Designing a minibinder against the toxin YoeB

A tryptophan on a helix is the most distinctive residue of our site on YoeB, a toxin from Shigella flexneri. What should a 94-residue minibinder offer to that ring and the surface around it?

The target: MKLIWSEESWDDYLYWQETDKRIVKKINELIKDTRRTPFEGKGKPEPLKHNLSGFWSRRITEEHRLVYAVTDDSLLIAACRYHY

The starting binder: QRYVVYINEIYGDDDDYIIIVNLDDDNDDEYSIAVNHKGDSYIFKYDSKTKELTFKSSSADDDDEILDFLGGRTSFDSIDDVIDAFKKFLKENQ

This is the structural model for those sequences.
């Protein structure tokens, strides 16, 4: 399963690399779990609604979420900082 | 602007892969590279105009393993040569 990052999500990822390596390790753990089981597992995965329909969210921390979508052959990472 | 990301799953359970992102469409020769190894990420940049690979950061407490593998090498003829070197690192350090 291929990883595809948006401009926003790649900037978020690099932000965490420079800011808090524990958050990077958590994001890497969530991506690993998502690639194995896209819609259940770590971080309480939940589908998003309305303008984000088709996307899912997993909890990184109280404040931050991994937002992603799954296609036939790809995991698209939309964000990994903040939550909305 | 969209990024193109390549995932190269060389070994193991999804812990060992390389992510490559072209950072600037106006300068197609600058890349951000993440080497994921055993749950840690090592971030590099490669500039194909200067042919220089630069270590930027890591999530690991100890980044000596990948830096020792490079042996101080910073010059690579192309992004493909950088990718091949990191693939070899992942293959040898399963």
């Amino acid at each position: 399963m291929k990883l595809i990052w948006s401009e926003e999500s790649w900037d978020d990822y690099l932000y965490w690399q420079e800011t808090d390596k524990r958050i990077v390790k958590k994001i890497n753990e969530l991506i690993k779990d998502t690639r194995r089981t896209p819609f259940e597992g770590k971080g309480k995965p939940e589908p998003l609604k309305h303008n984000l329909s088709g996307f899912w969210s997993r909890r990184i921390t109280e404040e931050h979420r991994l937002v992603y979508a799954v296609t036939d052959d790809s995991l698209l990472i939309a964000a990994c900082r903040y939550h909305y | 602007q969209r990024y193109v990301v390549y995932i190269n799953e060389i070994y193991g359970d999804d812990d060992d892969y390389i992510i490559i992102v072209n950072l600037d469409d106006d300068n197609d020769d600058e890349y951000s590279i993440a080497v994921n190894h055993k749950g840690d990420s090592y971030i590099f940049k490669y500039d194909s105009k200067t042919k220089e690979l630069t270590f930027k950061s890591s999530s690991a407490d100890d980044d000596d393993e990948i830096l020792d593998f490079l042996g101080g090498r910073t010059s690579f003829d192309s992004i493909d040569d950088v990718i091949d070197a990191f693939k070899k690192f992942l293959k040898e350090n399963q």

Nothing here is measured in a lab; every structure and outcome is a computed prediction. All substitutions are in the binder, and each mutant is made from, and compared with, the best design so far.

Take I10->Q + I20->E, which puts polar side chains in the binder's first and second strands. The starting design has no reliable placement on the target, so neither isoleucine has contacts we can name. Does this pair impair binding?

Prediction: Yes, binding is impaired. The mutant has no reliable placement either, so contacts cannot explain the result. Losing hydrophobic strand residues may weaken the binder's own fold. We keep the starting design.

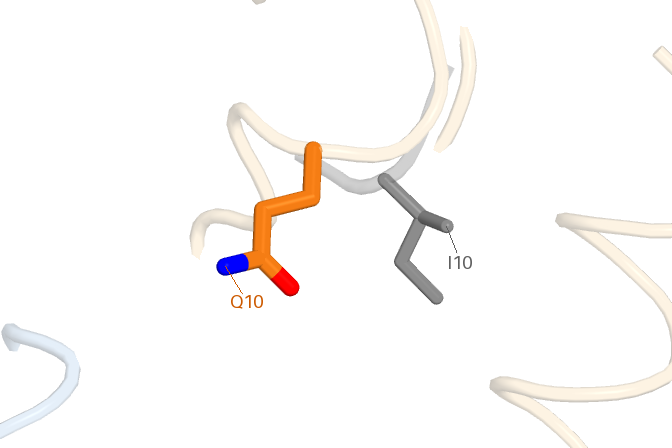
I10->Q, with the old binder laid onto the new pose, the old side chain gray and the new one orange; target residues, blue in these close-ups, are too distant to be drawn here. Only one of the repeated predictions is pictured each time, with dashes for its possible hydrogen bonds; the text counts only contacts that most of the models share.

D14->W trades a small acidic loop residue, with no assignable partner, for a large aromatic one. Is that favourable or unfavourable for binding?

Prediction: Neither; it looks neutral. The binder still finds no convincing position, which suggests that a big ring here is not enough to anchor it. D14 stays.

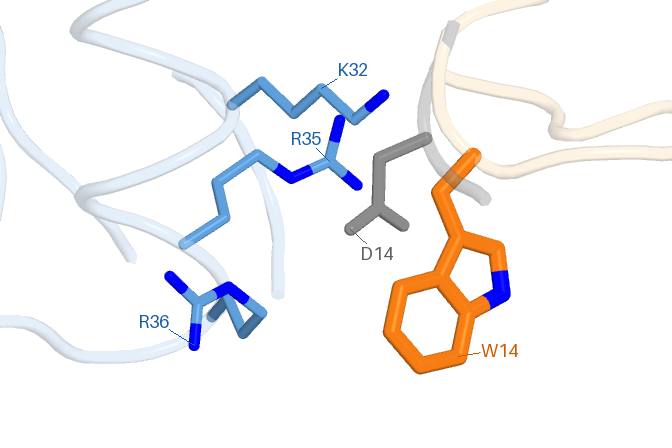
D14->W, shown with target K32, R35 and R36.

Q1->Y + I19->D changes the binder's first residue and puts an acid in its second strand. Again, the old residues have no trustworthy contacts. Does this mutant hold onto the target as well as before?

Prediction: Yes, and even better. A defined pose appears, with binder D19 against target W10, while Y1 finds no lasting partner. That makes D19 the tempting explanation, but the substitutions arrive together and we cannot separate them. Both are carried forward.

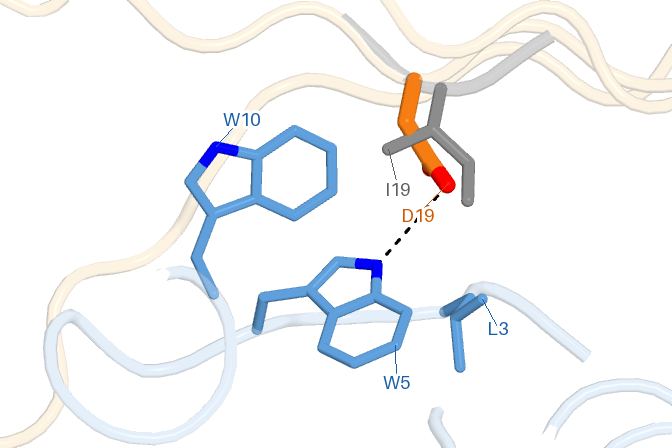
I19->D, shown with target L3, W5 and W10.

Binder S41, in the fourth strand, hydrogen-bonds to target Y13 and N28, and binder S59, in a loop, rests against target V24. Does S41->Y + S59->V impair binding?

Prediction: Yes, severely. The binder no longer has a dependable pose. A tyrosine may be too long to fit where serine makes its hydrogen bonds, though the branched valine could also crowd the target. Both serines stay.

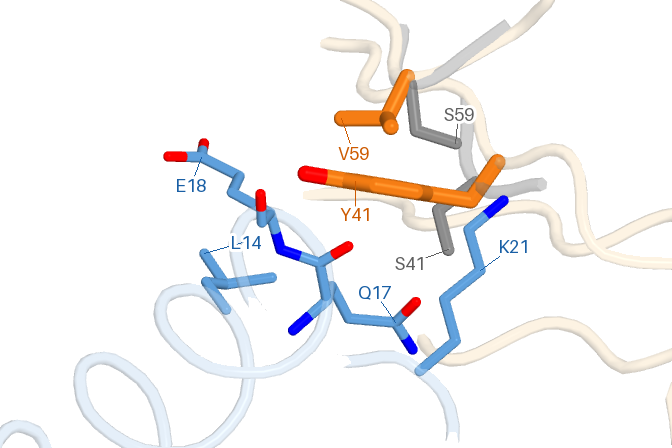
S41->Y + S59->V, with the old binder laid onto the new pose and target L14, Q17, E18 and K21 drawn.

Binder D15, in a loop, forms a salt bridge with target K32, and binder S32, in the third strand, touches target W10. Is D15->Y + S32->F favourable or unfavourable?

Prediction: Neither; binding is about the same. Y15 replaces the salt bridge with a hydrogen bond to target K32, and F32 lies against target W10 and L14. Elsewhere, binder Y1 reaches target L52 and Y84, binder R2 pairs with target E7, and binder D19 leaves target W10. The gains may simply offset the losses, and neither substitution is kept.

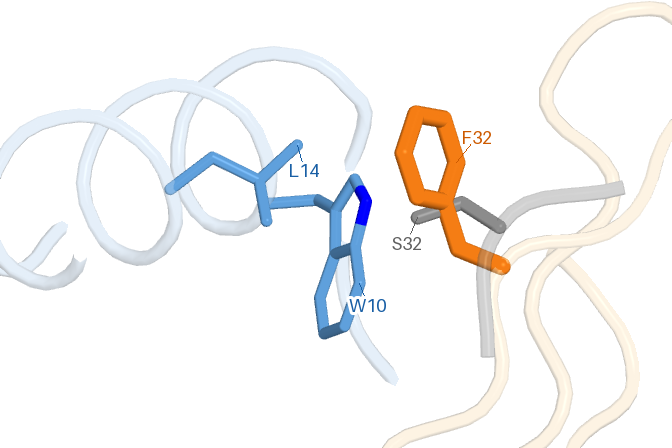
S32->F, shown with target W10 and L14.

Binder I10, in the first strand, lies against target R35. Does the I10->R mutant still hold on as well as before?

Prediction: Yes, about as well. The pose shifts, perhaps because like charges repel, and R10 hydrogen-bonds to target Y13 and N28. Binder Y6 gains a backbone hydrogen bond with target W5, and binder R2 and I7 meet target E7 and K2, but binder Y3 and D15 lose target S6 and K32. This looks like an even exchange, and I10 stays.

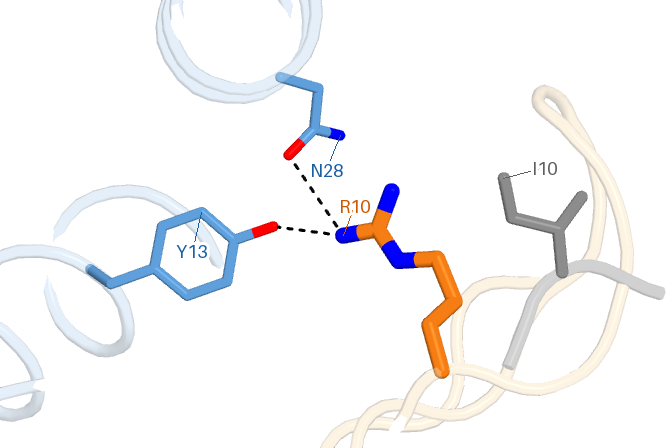
I10->R, with the old binder laid onto the new pose and target Y13 and N28 drawn.

Binder Y3, in the opening loop, touches target S6, while binder I10 still meets target R35. Does Y3->I + I10->P impair binding?

Prediction: Yes, greatly, and no reliable pose remains. Proline lacks a backbone NH and suits strands poorly, so it is a plausible culprit, although we cannot clear the substitution at position 3. The pair is dropped.

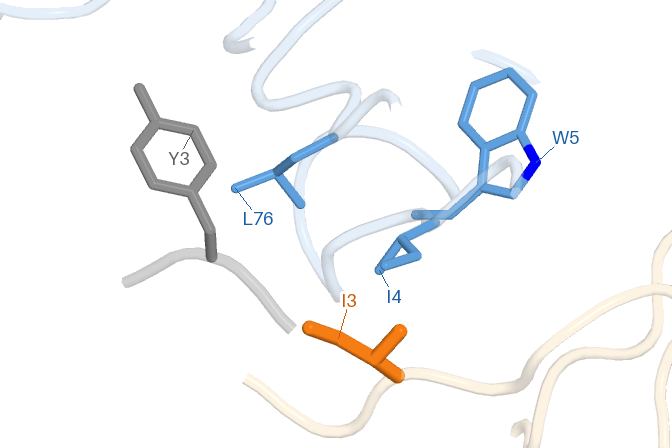
Y3->I, with the old binder laid onto the new pose and target I4, W5 and L76 drawn.

In the binder's first and second strands, N8 contacts target L3 and D19 contacts target W10. Is N8->S + D19->I favourable or unfavourable?

Prediction: Unfavourable. S8 hydrogen-bonds to the backbone of target L3, I19 lies against target L3 and W5, and binder V4 and Y6 gain backbone bonds with target E7 and W5. Meanwhile binder Y3, D15 and G39 lose contacts with target S6, K32 and N28, respectively. Those losses may outweigh the gains. The result fits a preference for aspartate at 19 without isolating it, and we keep N8 and D19.

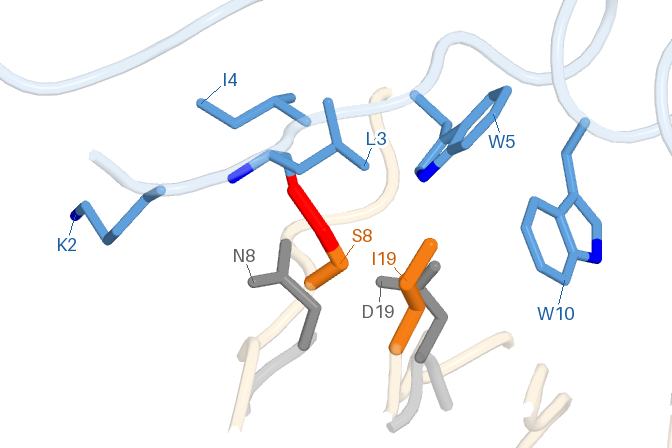
N8->S + D19->I, shown with target K2, L3, I4, W5 and W10.

V21->L + D61->E adds a carbon to each side chain. Binder V21, in the second strand, touches target W10, whereas D61, in a loop, has no regular partner. Does this mutant hold on as well as before?

Prediction: Yes, much as before. L21 reaches target W5 as well as W10, and binder R2, V4 and I7 pick up contacts, but binder D19 loses target W10. The leucine may just redistribute the packing around that ring. Neither substitution is adopted.

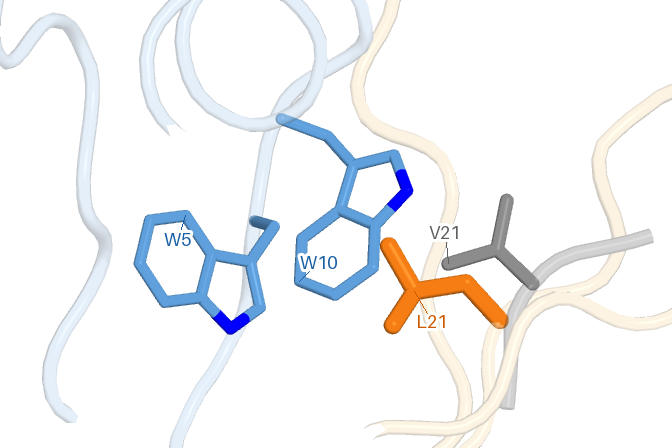
V21->L, shown with target W5 and W10.

Binder Y1, at the tip of the opening loop, makes no persistent contact with the target. Does removing its hydroxyl, Y1->F, impair binding?

Prediction: No; binding is left intact. F1 settles against target E8, L52, V67 and A78, and binder R2 and V4 engage target E7, while binder Y3 and D19 let go of target S6 and W10. Pinning down a flexible chain end may cost as much as it earns. Y1 stays.

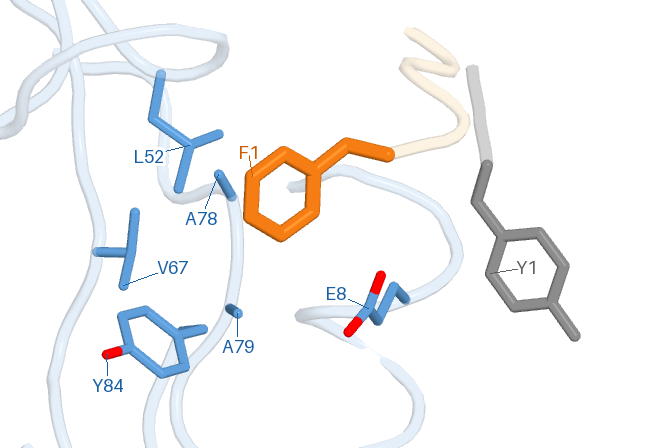
Y1->F, shown with target E8, L52, V67, A78, A79 and Y84.

In that same loop, with binder Y1 unengaged and Y3 against target S6, consider Y1->Q + Y3->L. Is it favourable or unfavourable?

Prediction: Favourable. Q1 only grazes target S6, E7 and E8, while binder L3 nestles against target I4, S6 and L76. Binder D19 loses its contact with target W10. Leucine plausibly suits the hydrophobic side chains of these target strands, though it is not tested alone. This becomes the best design so far, with position 1 back to its original glutamine.

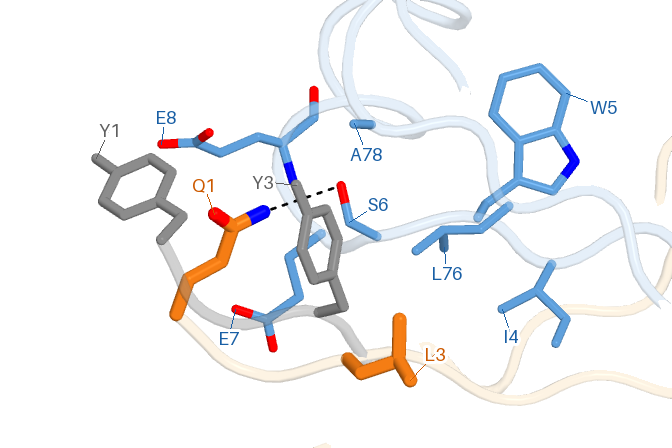
Y1->Q + Y3->L, shown with target I4, W5, S6, E7, E8, L76 and A78.

Binder N22, in a loop, has no consistent partner, and binder S57, in the fifth strand, just brushes target Q17. Does N22->L + S57->G hold onto the target as well as before?

Prediction: Yes, about equally well. Neither new residue keeps a target contact. Binder R2, V4 and Y6 gain target E7, S6 and K2, respectively, and binder L3 loses target S6. Both substituted positions seem peripheral, and the pair is set aside.

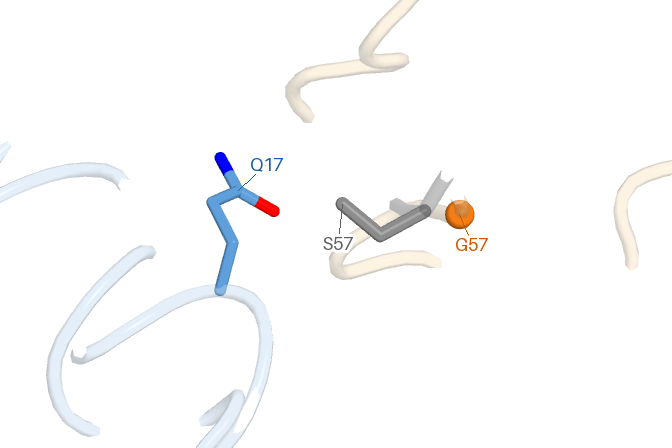
S57->G, shown with target Q17.

Return to binder I10, in the first strand, which leans on target R35. Does the short amide of I10->N impair binding?

Prediction: No, it improves binding. N10 lies against target L3 and hydrogen-bonds to its backbone. Binder L3 now reaches target F55 and A78, and binder V4 pairs its backbone with that of target E7. Asparagine may have the length and polarity to align the binder along this target strand, where the long arginine goes elsewhere. This single substitution earns the credit and is carried forward.

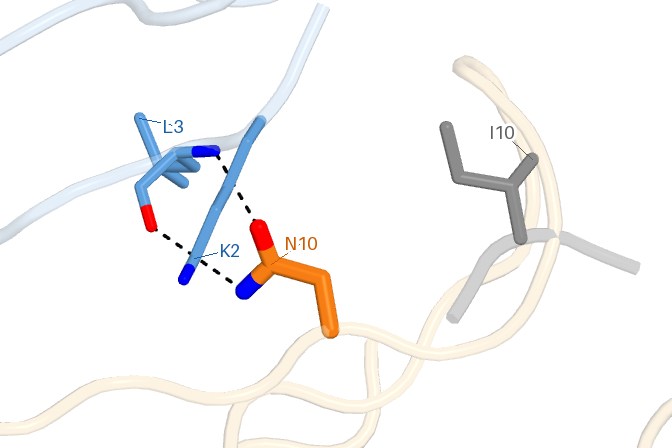
I10->N, with the old binder laid onto the new pose and target K2 and L3 drawn.

Binder L3, in the opening loop, sits against target F55, L76 and A78, while binder I20, in the second strand, has no steady partner on the target. Is L3->N + I20->E favourable or unfavourable?

Prediction: Strongly unfavourable. The defined pose is lost. Asparagine is near leucine in size, but its amide probably suits that hydrophobic patch poorly. Glutamate at 20, also present in an earlier unfavourable pair, may disturb the binder's fold as well. Both are rejected.

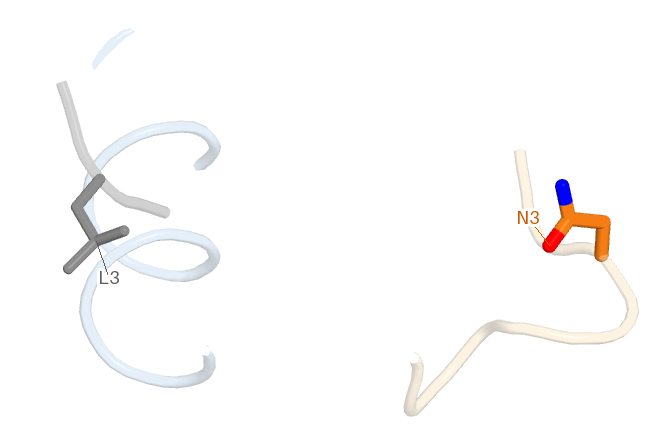
L3->N, with the old binder laid onto the new pose and no target residue near enough to be drawn.

Binder I7, in a loop, makes no sustained target contact, and binder N10 touches target L3 and bonds to its backbone. Does I7->V + N10->Q still hold on as well as before?

Prediction: No, it probably holds on less well. Q10 keeps the bond to target L3, touches target K2 and hydrogen-bonds to target R35. Binder Q1, V5 and D15 also gain contacts, but binder Y6 leaves target S6 and binder N8 loses its bond to the backbone of target W5. The longer amide may nudge the chains out of alignment, or the smaller valine may loosen the binder. Neither is kept.

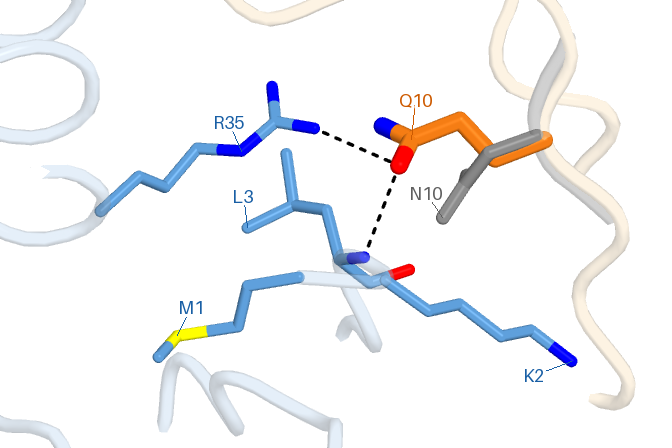
N10->Q, shown with target M1, K2, L3 and R35.

The best design overall therefore carries Y3->L + I10->N + I19->D. It is predicted to bind far better than the start, with moderate confidence in the modelled interface.

Its sequence: QRLVVYINENYGDDDDYIDIVNLDDDNDDEYSIAVNHKGDSYIFKYDSKTKELTFKSSSADDDDEILDFLGGRTSFDSIDDVIDAFKKFLKENQ

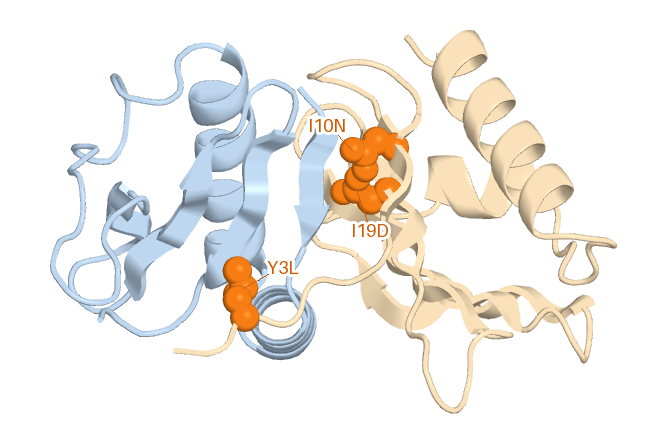
The final complex, with the target pale blue, the binder pale orange and the side chains that differ from the start as orange spheres.

So what does this target want? The predictions favour a binder that runs along the target's first residues, from K2 to E7, with backbone hydrogen bonds from binder V4, Y6 and N8. At one end of that stretch they favour a leucine at binder position 3, against target F55, L76 and A78. At the other they favour a short amide at position 10, bonded to the backbone of target L3. An aspartate at binder position 19 hydrogen-bonds to target W5 in the final model, while binder Y6, V21 and S32 surround target W10. Along the target's helices, a small serine at binder position 41 bonds to target Y13 and N28, binder I43 covers target L14, and the binder's acidic D14, D15 and D40 pair with target R35, K32 and K25.

The warnings come from paired substitutions, so they are less certain: avoid a polar residue at binder position 3, proline and perhaps glutamine at 10, a return to isoleucine at 19, a charge at 20, and extra bulk at 41 and 59. Larger hydrophobic side chains beside target W10 bring no predicted gain, so judge each new contact together with whatever it displaces.